# Minibinder variants against a DUF1127 domain-containing protein

The target is a DUF1127 domain-containing protein.

Target sequence: MLAFRNHHQSAPHQPINAWMESYSRRQNFRRMARSLLAERDEILSDLGYNRYDLLDALHLPLHSDAMQYIEARRSKRKQQNRTD

Starting binder sequence: MRTEIEREAVRDIEGYLELARSPGITLAEARLLYNLLMEFFRENPGRYPEEEREARAVLEAVIARLEREEAQ

Co-folded model of the target and the binder:
Amino acid sequence: MLAFRNHHQSAPHQPINAWMESYSRRQNFRRMARSLLAERDEILSDLGYNRYDLLDALHLPLHSDAMQYIEARRSKRKQQNRTD
Amino acid sequence: MRTEIEREAVRDIEGYLELARSPGITLAEARLLYNLLMEFFRENPGRYPEEEREARAVLEAVIARLEREEAQ
């Protein structure tokens, strides 16, 4: 029987710690999204954001990483905005 | 009729309500969880009416119990 001594269990996993991370991530996203949604569409477009993408991100399930979602959308738009 | 995204959201809500019922939850934790869920329902008005009613019932009762315990 193989014993795995390198598995570290110095602190018990607590469900509360996992949801606190999700909570902080979602609250940080909400703050950013509200700031961006207050801007005019021309400014959002220059920054690579789309108003509907921001609203869609706010509708995502709570476990979903809304920041990752919106940054993937933004990265695609920045690639499309390259100057030839 | 519910989409796949909406079904995922319901599962999340149900999981947070199980956490709210956990015997070790603190008042501070219950209040943060209440805020997380109420903000989600405000962002999704009318989409999760049964879940919102349940979440209010569960978390307001848990918070009231914990507030009474701290007052004693």

All structures and effects on binding here are computed predictions, and none has been measured.

## Variant 1

Q: Does changing the binder's Glu43 to Lys gain or lose affinity compared with the starting design?

A: It is predicted to lose a great deal. Glu43, on helix 2, forms a salt bridge with target Arg30 and a backbone hydrogen bond with target His59. With lysine, no reliable bound arrangement emerges, plausibly because its positive charge repels the arginine. The starting design remains the parent, the best design so far.

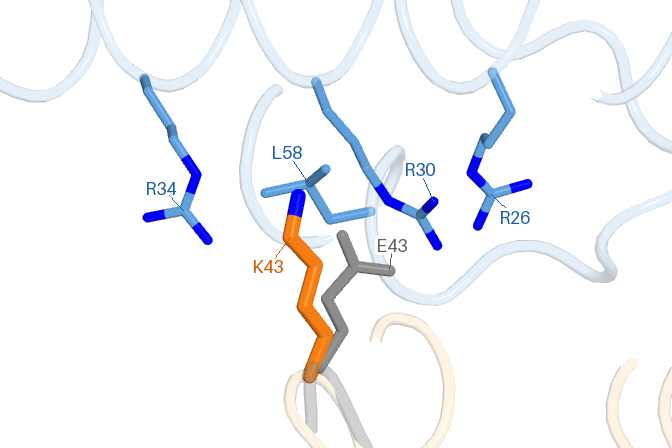
Glu43 to Lys, overlaid on the parent's pose, with the old side chain gray, the new one orange and target Arg26, Arg30, Arg34 and Leu58 blue. Only one of the repeated predictions is pictured each time, with dashes for its possible hydrogen bonds; the discussion ignores those that don't recur across predictions.

## Variant 2

Q: What does changing the binder's Ala9 to Ile do to the interaction?

A: It is expected to loosen it. Ala9, on helix 1, rests against target Pro61, whereas the isoleucine variant cannot be placed with confidence. There is probably too little room for a branched side chain, and alanine stays.

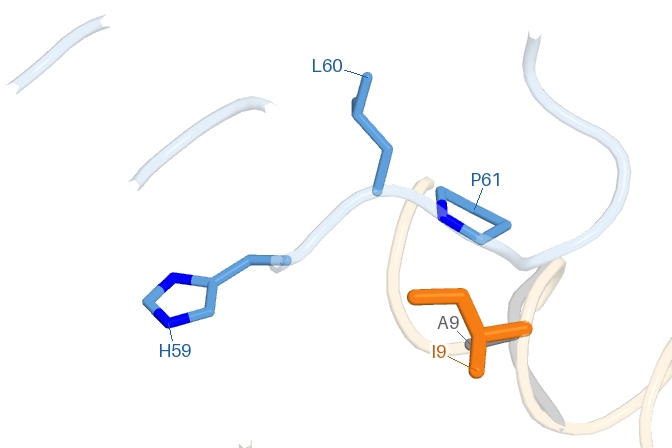
Ala9 to Ile, overlaid on the parent's pose, near target His59, Leu60 and Pro61.

## Variant 3

Q: In which direction does changing the binder's Phe40 to Arg shift affinity?

A: Downward; predicted affinity drops steeply. Phe40, on helix 2, makes a hydrophobic contact with target Leu62. Arginine leaves the binding mode uncertain, perhaps because it trades that ring for a positive charge near the target's own arginines. The parent is unchanged.

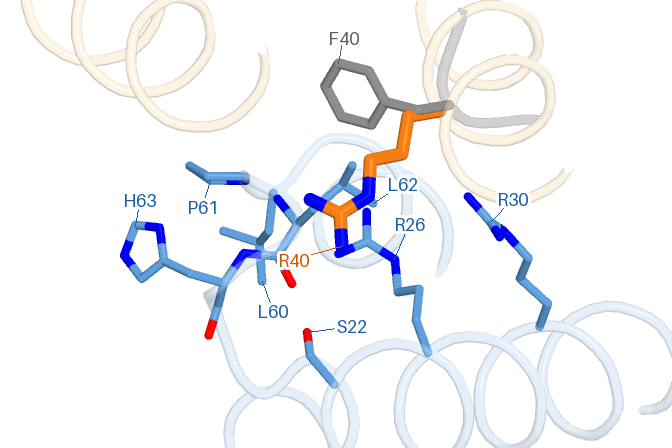
Phe40 to Arg, overlaid on the parent's pose, near target Arg26, Arg30 and Leu62.

## Variant 4

Q: Does changing the binder's Glu43 to Val help or harm binding?

A: It severely harms predicted binding and is dropped. Valine cannot reproduce the glutamate's salt bridge to target Arg30, and no convincing complex results. Since a neutral residue also fares badly here, avoiding repulsion seems insufficient: the negative charge itself probably matters.

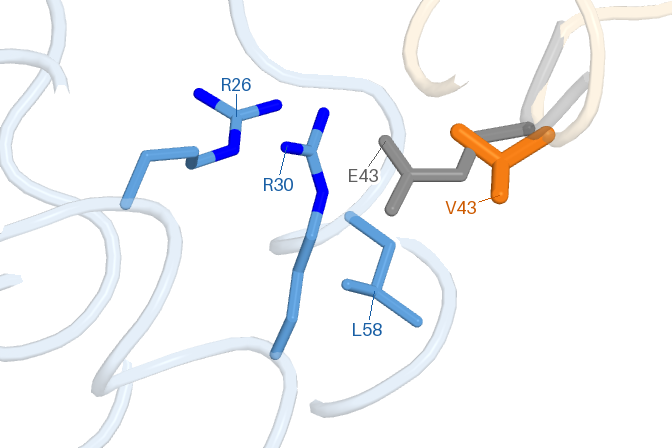
Glu43 to Val, overlaid on the parent's pose, near target Arg26, Arg30 and Leu58.

## Variant 5

Q: Does the binder gain or lose affinity on changing Glu43 to Asp?

A: It makes a large predicted gain. Aspartate keeps the salt bridge to target Arg30 and the backbone hydrogen bond to target His59, while its packing moves from Arg30 to target Leu58. Being one methylene shorter, it may hold the same charge in a snugger fit. Asp43 is carried forward in the new parent.

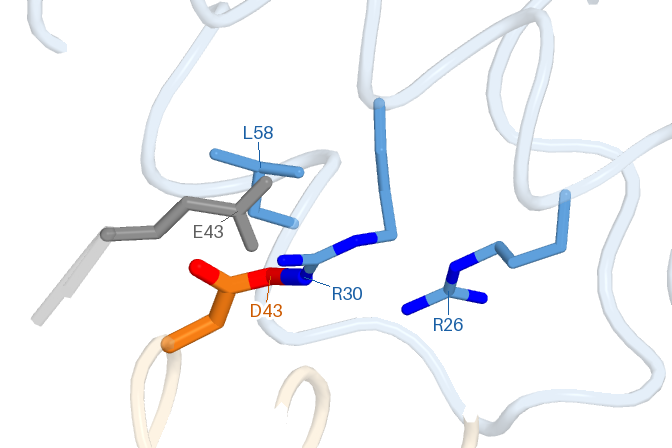
Glu43 to Asp beside target Arg26, Arg30 and Leu58.

## Variant 6

Q: What happens to the interaction on changing the binder's Leu19 to Tyr?

A: The modelled interaction loosens, so leucine stays. Both side chains lie against target Trp19 from helix 1, but elsewhere binder Glu39 loses its hydrogen bond to target Gln27. The larger ring may alter how the binder sits, though the local contact does not explain the decline.

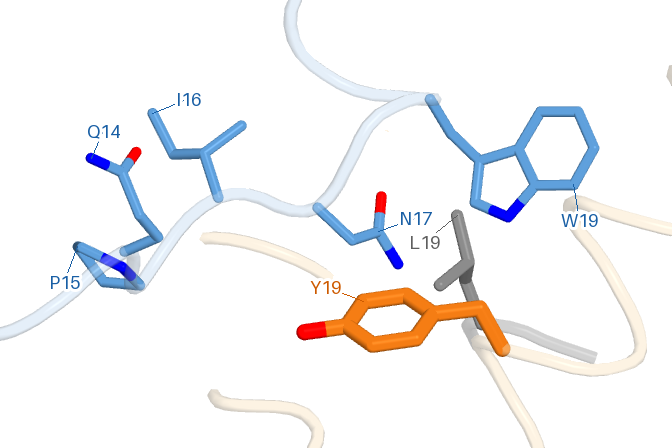
Leu19 to Tyr beside target Pro15, Ile16 and Trp19.

## Variant 7

Q: Which way does affinity move on changing the binder's Asp43 to Leu?

A: Sharply downward, according to the prediction. Asp43 pairs with target Arg30 and contacts target Leu58 and His59, while the leucine variant has no well-defined placement. Leucine resembles aspartate in shape but lacks its charge, which again suggests a need for the carboxylate. Asp43 is retained.

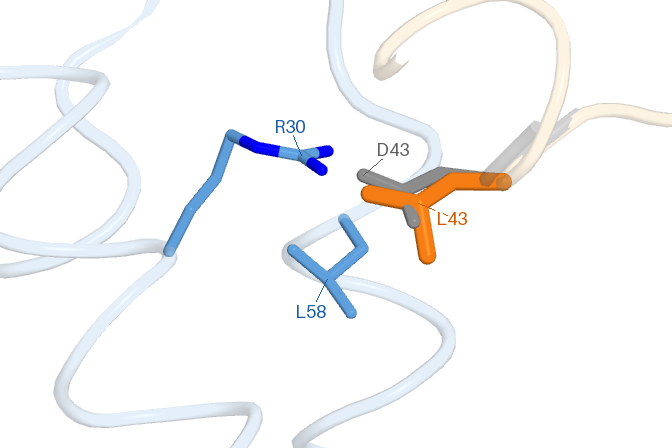
Asp43 to Leu, overlaid on the parent's pose, near target Arg30 and Leu58.

## Variant 8

Q: Is binding helped or harmed by changing the binder's Phe40 to Tyr?

A: Predicted binding is helped. Tyrosine preserves the contact with target Leu62, adds packing against target Arg26 and Leu60, and hydrogen bonds to the backbone of target His59 and Leu60. The added hydroxyl probably anchors the ring to this loop without sacrificing its hydrophobic role. Tyr40 joins Asp43 in the parent.

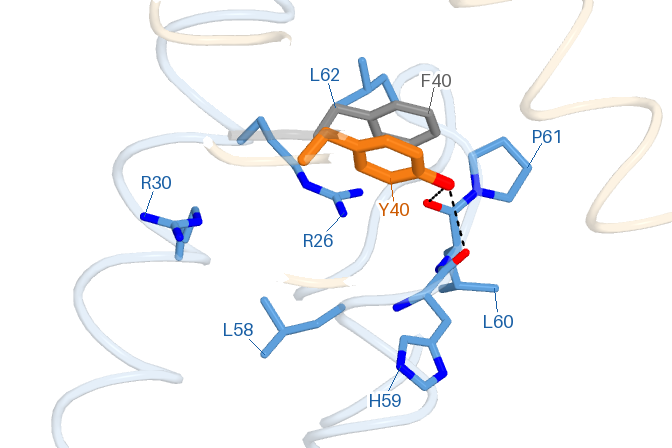
Phe40 to Tyr beside target Arg26, His59, Leu60 and Leu62.

## Variant 9

Q: Compared with the parent, does changing the binder's Leu32 to Phe gain or lose affinity?

A: It loses predicted affinity and is set aside. Leu32, on helix 2, sits against target Met20 and Tyr23. Phenylalanine keeps both and also reaches target Gln27, while binder Tyr40 loses touch with target Arg26. The ring may be too bulky to sit comfortably against this target helix, despite its wider reach.

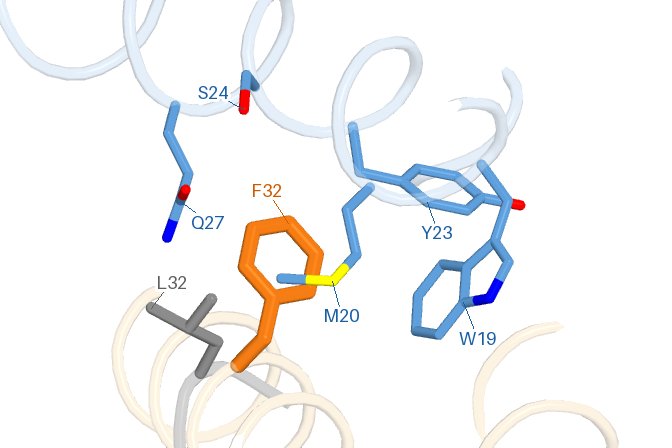
Leu32 to Phe beside target Met20, Tyr23 and Gln27.

## Variant 10

Q: How does changing the binder's Asp12 to His affect the interaction?

A: It is predicted to loosen it greatly. Asp12, on helix 1, hydrogen bonds to the backbone of target Leu62 and His63 and to the His63 side chain. Histidine yields no dependable complex, possibly because its ring cannot fit where the compact carboxylate meets the loop. Asp12 stays.

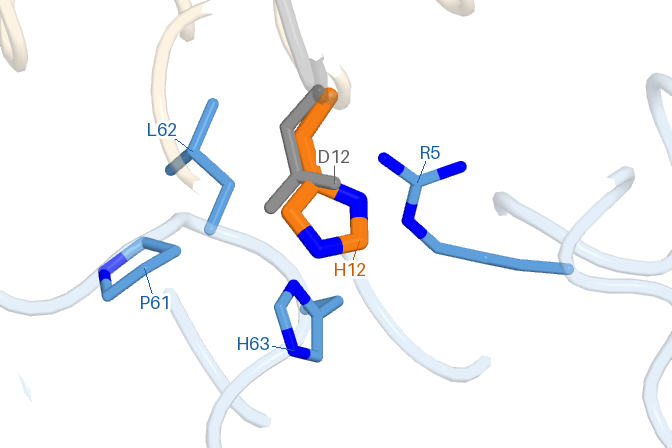
Asp12 to His, overlaid on the parent's pose, near target Pro61, Leu62 and His63.

## Variant 11

Q: In which direction does changing the binder's Asp12 to Ser shift affinity?

A: Neither direction; computed affinity is about the same. Serine keeps the hydrogen bonds and packing with target His63 but gives up the bond to the Leu62 backbone. Elsewhere, binder Leu36 gains contact with target Arg26, and binder Asn44 loses its bond to the backbone of target Leu58. A small hydrogen-bonding group appears sufficient here, even uncharged. With no clear gain, the parent stands.

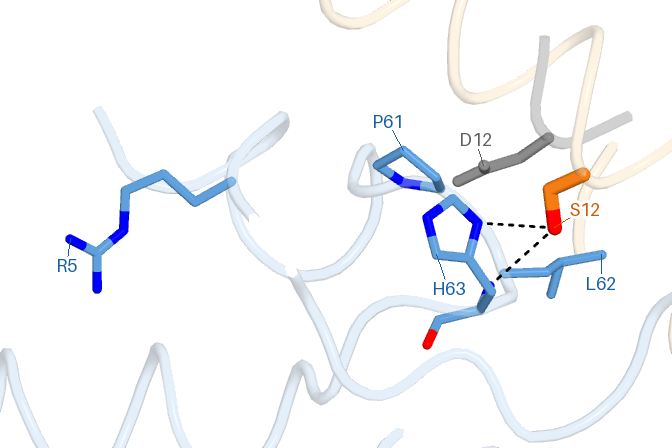
Asp12 to Ser beside target Pro61, Leu62 and His63.

## Variant 12

Q: Does changing the binder's Glu29 to Val help or harm binding?

A: Neither, really, in the prediction. Glu29, early in helix 2, leans on target Ile16, and valine meets target Trp19 instead. Binder Tyr40 also loses its contact with target Arg26. The glutamate has no salt bridge to give up, which may explain the tolerance. The parent keeps Glu29.

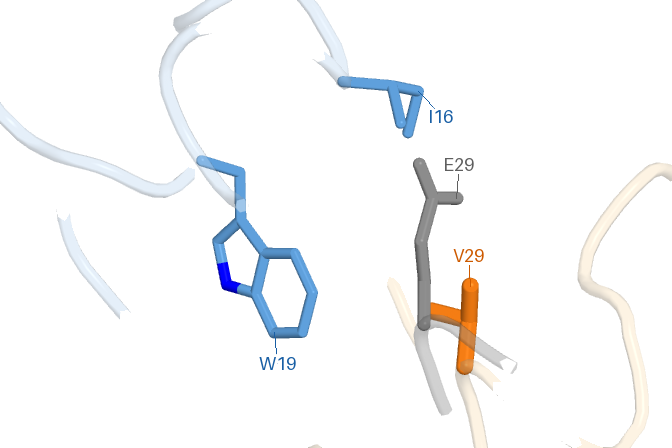
Glu29 to Val beside target Ile16 and Trp19.

## Variant 13

Q: Is affinity gained or lost by changing the binder's Asp12 to Glu?

A: Predicted affinity is lost, so aspartate remains. Glutamate retains the hydrogen bonds to target Leu62 and His63 and adds packing against target Pro61 and Leu62, so the contacts alone do not account for the result. Its longer, more flexible side chain may be costlier to hold in place.

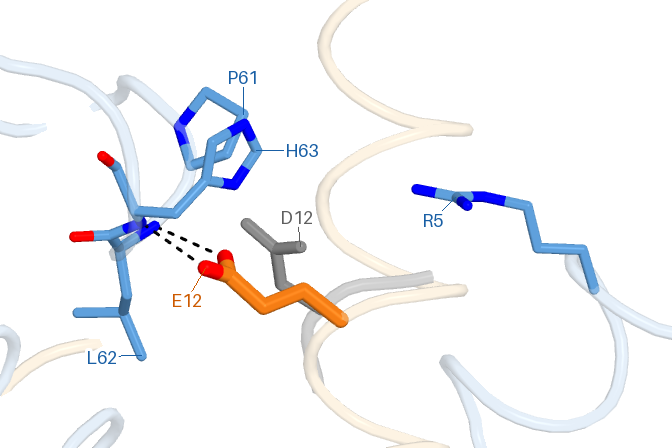
Asp12 to Glu beside target Pro61, Leu62 and His63.

## Variant 14

Q: What does changing the binder's Glu39 to Asp do to the interaction?

A: It tightens the modelled interaction. From helix 2, either acid hydrogen bonds to target Gln27 and forms a salt bridge with target Arg30. The differences lie elsewhere: binder Glu29 and Leu32 gain contact with target Trp19, and binder Leu36 with target Arg26. The shorter side chain may let the helix settle closer. The parent now carries Asp39, Tyr40 and Asp43.

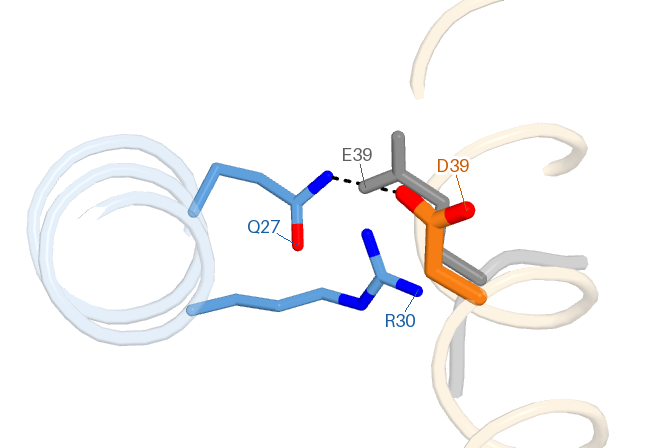
Glu39 to Asp beside target Gln27 and Arg30.

## Variant 15

Q: Which way does changing the binder's Arg42 to Tyr move affinity?

A: Neither way; affinity is expected to hold. Arg42, on helix 2, lies near the like charge of target Arg30, whereas tyrosine only grazes target Arg30 and Arg34. Any repulsion removed seems minor, and the ring adds little contact. The replacement is not kept.

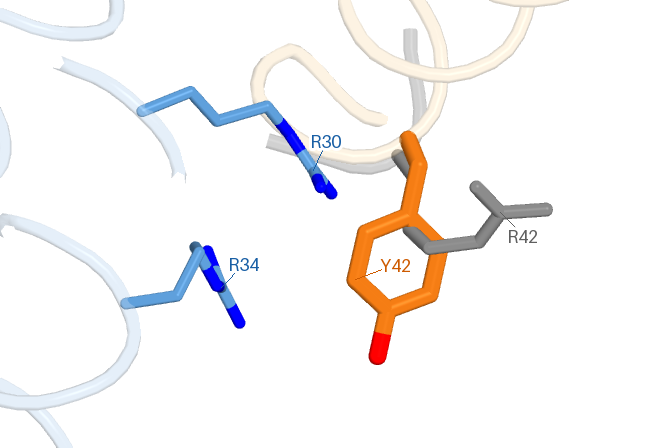
Arg42 to Tyr beside target Arg30 and Arg34.

## Variant 16

Q: Is changing the binder's Glu8 to Asn helpful or harmful to binding?

A: Neither, as far as the prediction shows. Both residues touch target Pro61 from helix 1, suggesting that this contact needs neither the charge nor the full length of glutamate. Glu8 stays in the parent.

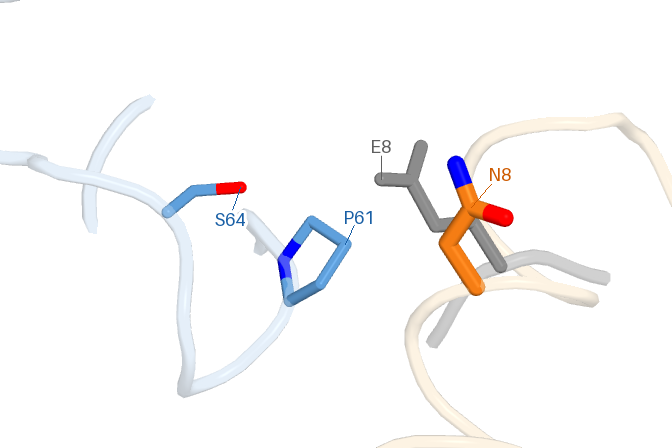
Glu8 to Asn beside target Pro61 and Ser64.

## Variant 17

Q: Does the binder gain or lose affinity on changing Leu36 to Asn?

A: It suffers a large predicted loss. Leu36, in the middle of helix 2, nestles among target Tyr23, Arg26, Gln27 and Leu62. Asparagine merely brushes Tyr23 and Gln27, while binder Glu29 parts from target Trp19 and binder Tyr40 from target Arg26. A polar amide is probably a poor substitute for the hydrophobic group linking the target's helix and loop. Leu36 is retained.

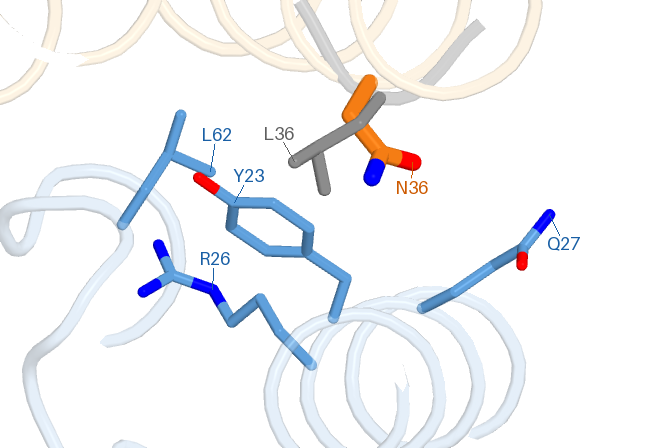
Leu36 to Asn beside target Tyr23, Arg26, Gln27 and Leu62.

## Variant 18

Q: What becomes of the interaction on changing the binder's Asp12 to Tyr?

A: It is predicted to become much looser. The aspartate's hydrogen bonds to the backbone of target Leu62 and His63 disappear, and tyrosine finds no lasting partner. The binder shifts, separating its Glu29 from target Trp19 and its Leu36 from target Arg26. As with histidine, the ring seems too large for the site, and the parent is kept.

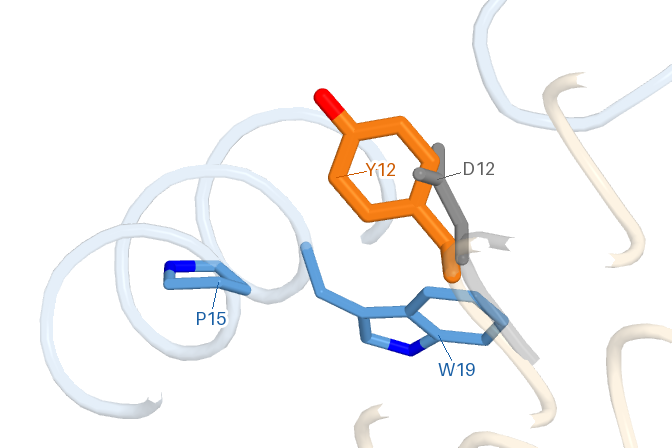
Asp12 to Tyr, with the parent overlaid on the variant's pose, showing target Pro15 and Trp19.

## Variant 19

Q: In which direction does affinity shift on changing the binder's Ala9 to Phe?

A: Downward; predicted affinity falls a long way. Alanine fits against target Pro61, but with phenylalanine the binder's position on the target is unresolved. Together with the milder loss for isoleucine, this suggests a tight space where more bulk costs more. Ala9 stays.

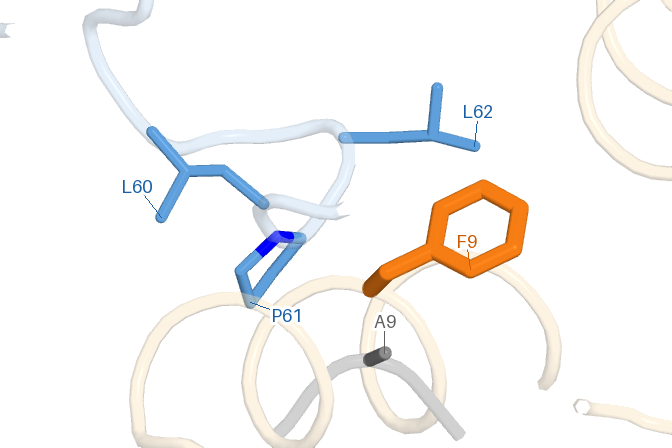
Ala9 to Phe, overlaid on the parent's pose, near target Leu60, Pro61 and Leu62.

## The best design and what the target favors

Variant 14 is the best design overall. It combines Glu39 to Asp, Phe40 to Tyr and Glu43 to Asp, and is predicted to bind far better than the starting design.

Final binder sequence: MRTEIEREAVRDIEGYLELARSPGITLAEARLLYNLLMDYFRDNPGRYPEEEREARAVLEAVIARLEREEAQ

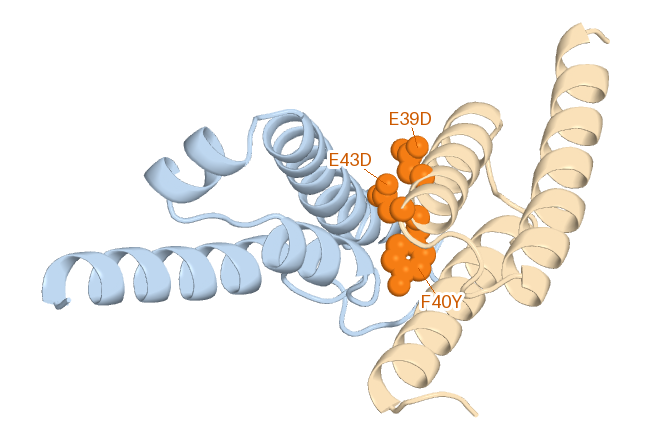
The whole final complex, with the target pale blue, the binder pale orange and the changed side chains Asp39, Tyr40 and Asp43 as orange spheres.

The predictions favor short acidic side chains facing target Arg30, with aspartate preferred over glutamate at binder positions 39 and 43. In the final complex, Asp39 also bonds to target Gln27, and Asp43 also pairs with target Arg34.

Along the target loop from Leu60 to His63, they favor a close fit and hydrogen bonds to the backbone. On the binder, that means tyrosine at 40, a small hydrogen-bonding residue such as aspartate or serine at 12, and alanine at 9. Against the target helix bearing Trp19 and Tyr23, leucine is preferred to the aromatic residues tried at binder positions 19 and 32, and hydrophobic Leu36 appears central. Binder positions 8, 29 and 42 each tolerate the one replacement tried.

The binder changes to avoid, on these predictions, are a positive or hydrophobic residue at 43, arginine at 40, a polar residue such as asparagine at 36, and added bulk at 9 or 12.